The target is a bacterial aspartate dehydrogenase, possibly a single domain of it: MSKFRIPKTNSVPYDSDKQIAVIKCSICTGEQVAGFKSKEDGHFTEVMLIRDAKDLEMFKKMYKVTEVKKEY

The starting antibody Fv, numbered sequentially along each chain, is: VH: EVQLVESGAEVKKPGSSVKVSCKASGYTFTDYSIHWVRQAPGQGLEWMGGIVIGFDYTYYAQKFQGRVTITADESTSTAYMELSSLRSEDTAVYYCARVSLQPPLIMDVWGQGTTVTVSS VL: QSALTQPASVSGSLGQSVTISCTGTSSGGGSFKGVSWYQQHPGKAPNLMIYETDRASGVSNRFSGSKSGNTASLTISGLQAEDEADYYCSSVKYLFIFVFGGGTKLTVL

Predicted complex (target, then binder):
Amino acid sequence: MSKFRIPKTNSVPYDSDKQIAVIKCSICTGEQVAGFKSKEDGHFTEVMLIRDAKDLEMFKKMYKVTEVKKEY
Amino acid sequence: EVQLVESGAEVKKPGSSVKVSCKASGYTFTDYSIHWVRQAPGQGLEWMGGIVIGFDYTYYAQKFQGRVTITADESTSTAYMELSSLRSEDTAVYYCARVSLQPPLIMDVWGQGTTVTVSS
Amino acid sequence: QSALTQPASVSGSLGQSVTISCTGTSSGGGSFKGVSWYQQHPGKAPNLMIYETDRASGVSNRFSGSKSGNTASLTISGLQAEDEADYYCSSVKYLFIFVFGGGTKLTVL
Repeated sequence: MSKFRIPKTNSVPYDSDKQIAVIKCSICTGEQVAGFKSKEDGHFTEVMLIRDAKDLEMFKKMYKVTEVKKEY
Repeated sequence: EVQLVESGAEVKKPGSSVKVSCKASGYTFTDYSIHWVRQAPGQGLEWMGGIVIGFDYTYYAQKFQGRVTITADESTSTAYMELSSLRSEDTAVYYCARVSLQPPLIMDVWGQGTTVTVSS
Repeated sequence: QSALTQPASVSGSLGQSVTISCTGTSSGGGSFKGVSWYQQHPGKAPNLMIYETDRASGVSNRFSGSKSGNTASLTISGLQAEDEADYYCSSVKYLFIFVFGGGTKLTVL
């Protein structure tokens, strides 16, 4: 049985060669979720709820992302 | 050794506010978030909100939005939770816990808990 | 008020195994993922036991976690008296947004 480990907080969080940062927007709830979509198969990994501009700026800073496009 | 030490028990009247402190030691304070979880007598755990220390950034559970304020002081490695407009149903033990900024997102270290009693 | 459903109580005899379930709902945003399990003895803070299928440091291999569909399970084998406690599952809805199950009281007979 493996032991889990607490990862180091300043690791690079995503592979920009294989993933795209997007915001998925729910028309039903108005909820916006930032995350990463695979360029290969389109799988979306949810990361962070985006409630306002401060949430978006924090997502960009934490993951070193310059631009994020909305998707529905 | 990683520790979170909370302030002492409080007895408060309805309508007042309480501010609980959570002092961290044994690790780099800005590499984690601090979250607050409460537990009313005989009840389960309820997440209230948290702060991402290194980014000075807060999240609140919708139930507590407008009544809870979570802050941190990096110079003392201390997080704070202030709950206003207290009611009798706010009587609970209030825990702080740290969470890594990357998966696994777990509460791996907890404070000892602060008992807040709200009575008239 | 909990989005995660646990049985209120479970029991087992010394040396037996018990399983505690944690079922997520699909109401609200986010998926049922990042499930962790906490043990709480009376008067004490919760203590992290398991994340997904991985045990926290120092946790006995008698504790194991699993997940099937929208249900996560904590299995405790070889029950001992000190296992008598409350057990909570938790899920991360999004980064930094947590939800807890209602808790399960384990009684060791």

All structures and binding outcomes described here are computed predictions, not experimental measurements.

## VH unchanged, VL K33N

The starting design serves as the current lead. Its VL K33, in CDR-L1, hydrogen-bonds to the backbone of target E46. Think of K33N as neutral for predicted binding. The shorter asparagine makes no lasting contact, which suggests that the bond is dispensable in this setting.

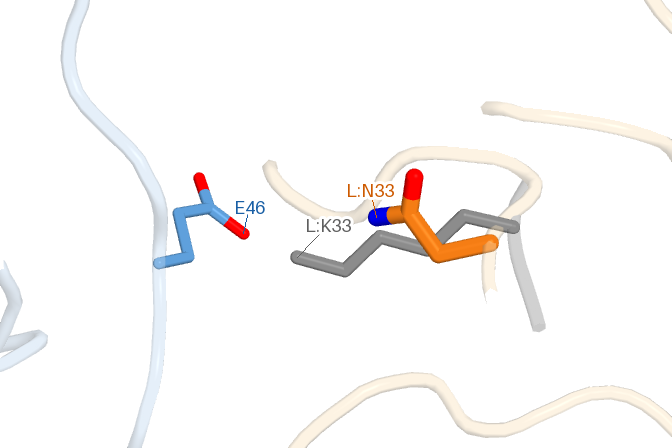
VL K33N beside target E46, with the old side chain gray, the new one orange and the target blue. Here and below, any dashes link polar atoms that lie close in one sampled model; the text counts only contacts that most of the models share.

## VH D31Y, VL L95I

VH D31 in CDR-H1 touches target T9. VL L95 in CDR-L3 lies against target V47, M48 and Y63 and shares a backbone hydrogen bond with V47. The takeaway for this pair is that predicted binding holds steady. The tyrosine spans target P7 to T9 and bonds to the K8 backbone, while the isoleucine keeps only the V47 interactions. Gain and loss may cancel.

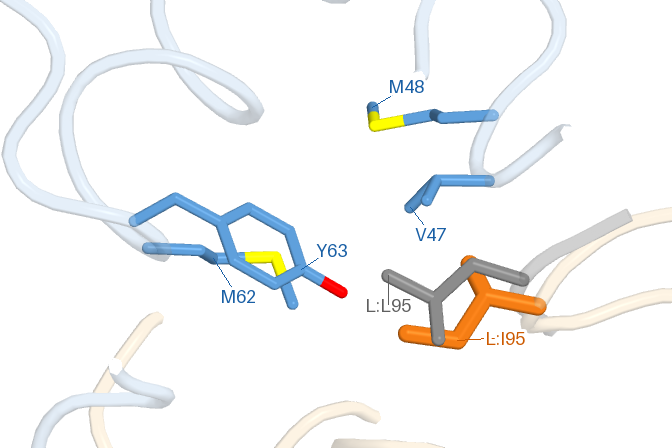
VL L95I with target V47, M48, M62 and Y63.

## VH D108E, VL Y51H

VH D108 in CDR-H3 touches target I6, and VL Y51 in the framework rests on target F4. In silico, the mutant's affinity is on par with the current lead. Neither replacement holds a steady contact, so neither original contact appears essential.

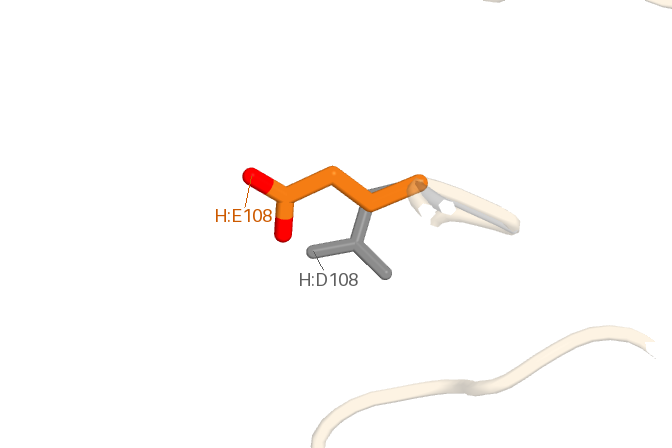
VH D108E, with the old binder laid onto the new pose.

## VH Y32E, VL D54L

VH Y32 in CDR-H1 meets target I6, while VL D54 in CDR-L2 bonds to target S2 and touches F4. With both mutated, predicted binding stays about level. The glutamate makes no stable contact, and the leucine only grazes target I6. The pose shifts, and new contacts elsewhere with target I6, K8 and M48 may compensate.

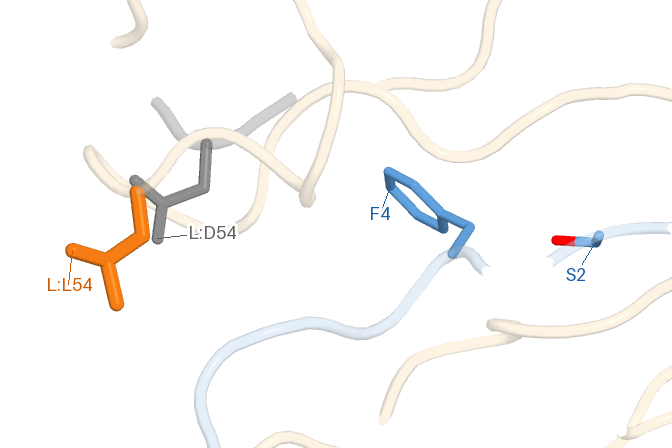
VL D54L with target S2 and F4.

## VL Y94A

VL Y94 in CDR-L3 hydrogen-bonds to target E31 and lies against V33 and L49. In the modelled complex, Y94A binds less favorably than the current lead. No reliable pose emerges, so the explanation is tentative: alanine has neither a ring to cover the hydrophobic residues nor a hydroxyl to reach the carboxylate.

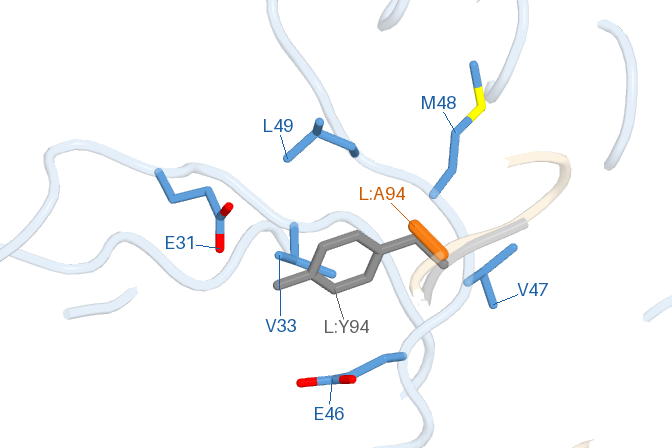
VL Y94A laid onto the earlier pose, with target residues including E31, V33 and L49.

## VL G29N, VL Y51L

VL G29 in CDR-L1 has no steady partner, whereas VL Y51 touches target F4. The pair can be thought of as neutral for computed binding. Neither new residue engages the target, and in the shifted pose VL L48 and A56 also release target F4. This packing apparently contributes little.

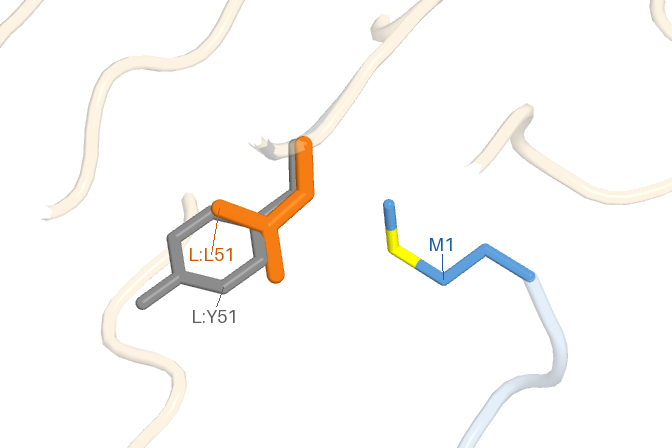
VL Y51L near target M1, with the old binder laid onto the new pose.

## VH I106V

VH I106 in CDR-H3 sits against target F4 and I6. The takeaway for I106V is little change in predicted binding. Valine, a carbon smaller, only brushes both, again suggesting that close packing here is optional.

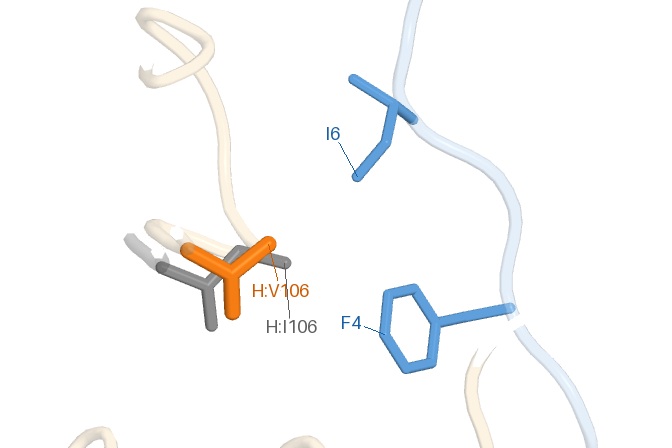
VH I106V with target F4 and I6.

## VL Y51F, VL R55E

VL Y51 contacts target F4, and VL R55 in CDR-L2 contacts target M1. Computed affinity roughly matches the current lead. The phenylalanine keeps the ring contact, while the glutamate skims target S2 to F4. Elsewhere, contacts form with target E46, L49 and K54, and VH F55 loses target M62, with no evident net benefit.

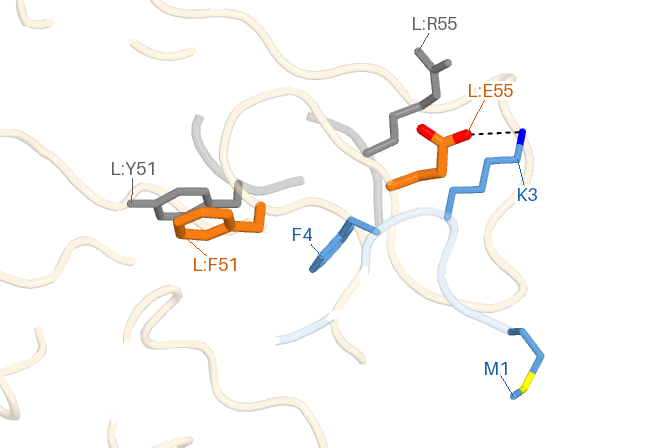
VL R55E and Y51F with target M1, K3 and F4.

## VH Y32R, VL L95F

VH Y32 touches target I6, and VL L95 touches target V47, M48 and Y63. Predicted binding holds steady versus the current lead. The arginine bonds to the backbone of target P7. The phenylalanine keeps the backbone bond to target V47 and lies against M48 and M62. These look like exchanges of comparable interactions.

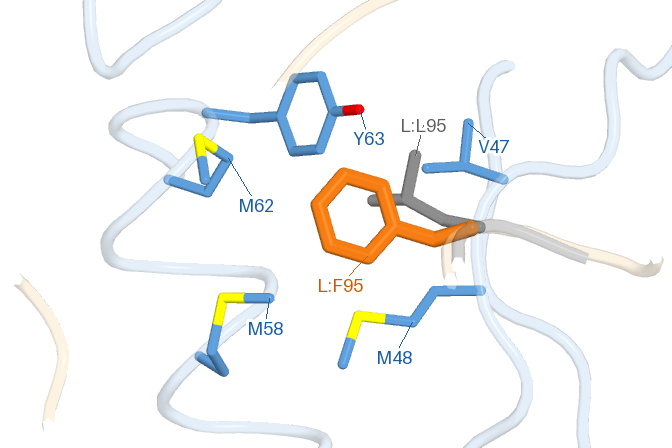
VL L95F with target V47, M48, M58, M62 and Y63.

## VH T58Q

VH T58 in CDR-H2 lightly touches target R51. In the modelled complex, T58Q binds about as favorably as the current lead. The longer glutamine only grazes target R51 and K54, probably too loosely to matter.

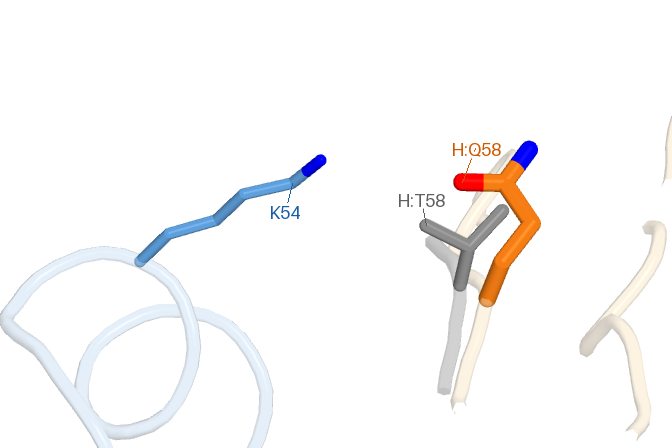
VH T58Q with target K54.

## VH S33T

VH S33 in CDR-H1 has no lasting target contact. Think of S33T as neutral for predicted binding. Threonine likewise finds no partner. VL K33 gains a salt bridge to target E46 while VL L95 loses its packing against target V47, changes that may offset each other.

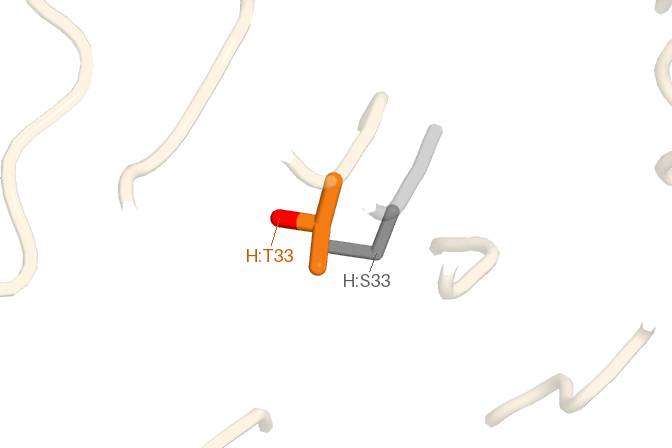
VH S33T, with no target residue close enough to draw.

## VH Q102M

VH Q102 in CDR-H3 hydrogen-bonds to the backbone of target S11. The takeaway for Q102M is that modelled binding stays about the same. Methionine instead lies against target P7, P13, F36 and Y63, and VH S100 picks up target I6. Hydrophobic contact plausibly repays the lost bond.

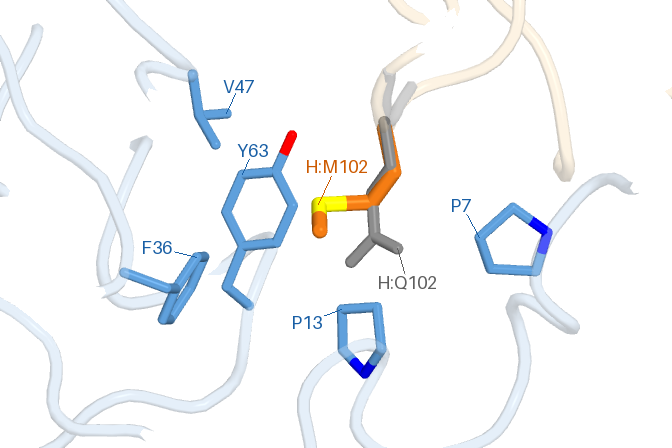
VH Q102M with target P7, P13, F36, V47 and Y63, the old binder laid onto the new pose.

## VL V92N, VL L95Q

In CDR-L3, VL V92 has no steady contact, while VL L95 meets target V47, M48 and Y63. In silico, affinity improves, and both mutations are carried forward as the current lead.

The asparagine has no lasting partner on the target. The glutamine retains the backbone bond to target V47 and adds a hydrogen bond to Y63, whose hydroxyl suits an amide. VH S100 also gains target I6, and VL F96 gains target M48. The new bond is a plausible cause, since the isoleucine and phenylalanine tried earlier cannot form it, but neither mutation is tested alone.

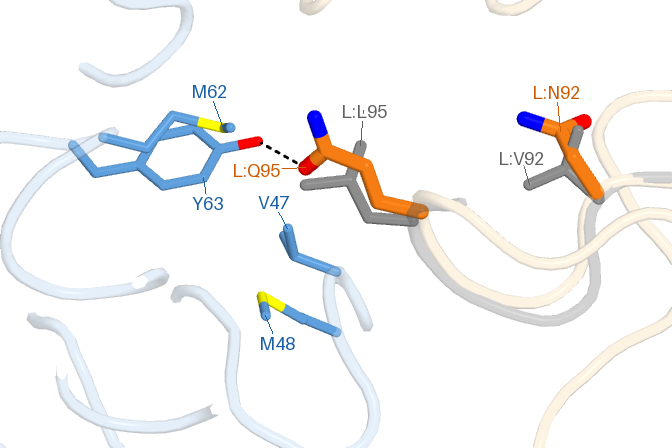
VL L95Q and V92N with target V47, M48, M62 and Y63.

## VH Q102E

In the current lead, VH Q102 bonds to the backbone of target T9 and S11. With Q102E, predicted binding deteriorates. The glutamate holds no contact, the pose shifts, and interactions with target S2, K3 and I6 are lost elsewhere. Glutamate cannot donate hydrogen bonds to backbone carbonyls, and its charge is costly to bury. Because methionine is tolerated in the starting design, charge seems a likelier problem than the missing bonds alone.

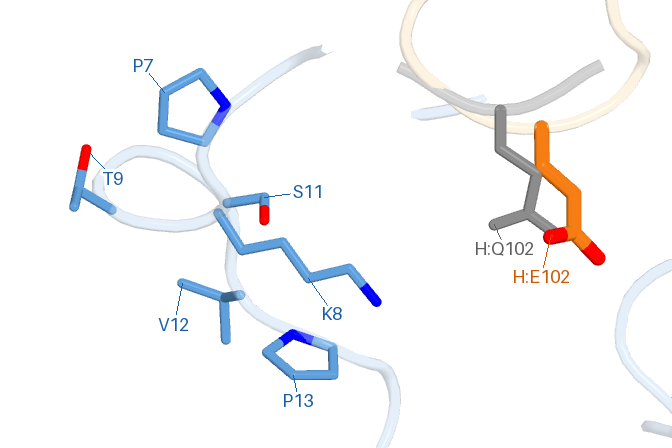
VH Q102E with target P7, K8, T9, S11, V12 and P13.

## VL K33N revisited

VL K33 still bonds to the backbone of target E46. In the modelled complex, K33N now binds less favorably than the current lead. The bond disappears as before, but this time VH Y57, Q102 and D108 also lose contacts with target M48, S11 and S2, respectively. The cost of a mutation apparently depends on the rest of the binder.

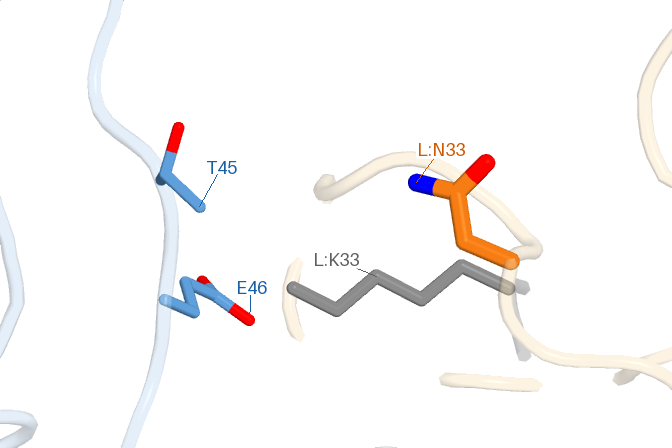
VL K33N with target T45 and E46.

## VH Y57N

VH Y57 in CDR-H2 lies against target M48, K54, D55 and M58 and hydrogen-bonds to D55. Think of Y57N as a large upgrade to predicted binding; the mutant becomes the current lead.

The asparagine keeps the bond to target D55, touches K54 and M58, and adds a bond to the K54 backbone. The backbones of VH D56 and T58 now bond to target K54 and R51, respectively. The smaller side chain probably lets the loop settle against this helix, outweighing the contact with target M48 that both it and VL F96 give up.

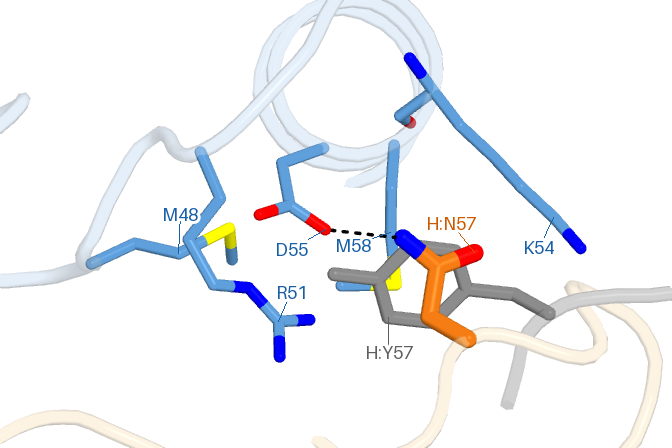
VH Y57N with target M48, R51, K54, D55 and M58.

## What the target favors

The best design combines VH Y57N with VL V92N and L95Q and is predicted to bind far better than the start, with moderate confidence in the modelled interface: VH: EVQLVESGAEVKKPGSSVKVSCKASGYTFTDYSIHWVRQAPGQGLEWMGGIVIGFDNTYYAQKFQGRVTITADESTSTAYMELSSLRSEDTAVYYCARVSLQPPLIMDVWGQGTTVTVSS VL: QSALTQPASVSGSLGQSVTISCTGTSSGGGSFKGVSWYQQHPGKAPNLMIYETDRASGVSNRFSGSKSGNTASLTISGLQAEDEADYYCSSNKYQFIFVFGGGTKLTVL

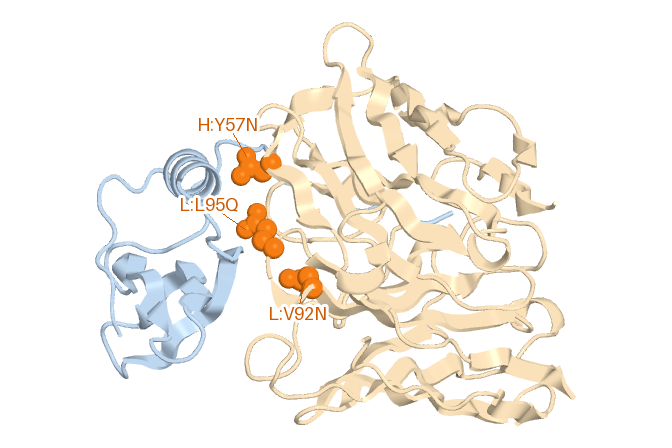
The final complex, with the target pale blue, the binder pale orange and the mutated side chains as orange spheres.

The predictions favor an interface carried by CDR-H2 and CDR-L3. They prefer a small amide at VH 57, facing target K54 and D55, and tyrosine at VL 94, spanning target E31, V33 and L49. Glutamine at VL 95, bonded to target V47 and Y63, is favored in combination with VL N92. The aromatic VH F55 and VL F96 cover target M58 and M62, though no mutant tests them.

The predictions argue against alanine at VL 94, negative charge at VH 102, where glutamine or methionine serves, and replacing VL K33 with asparagine once the CDR-L3 mutations are present. Changes around target F4 and I6 are tolerated but bring no predicted gain.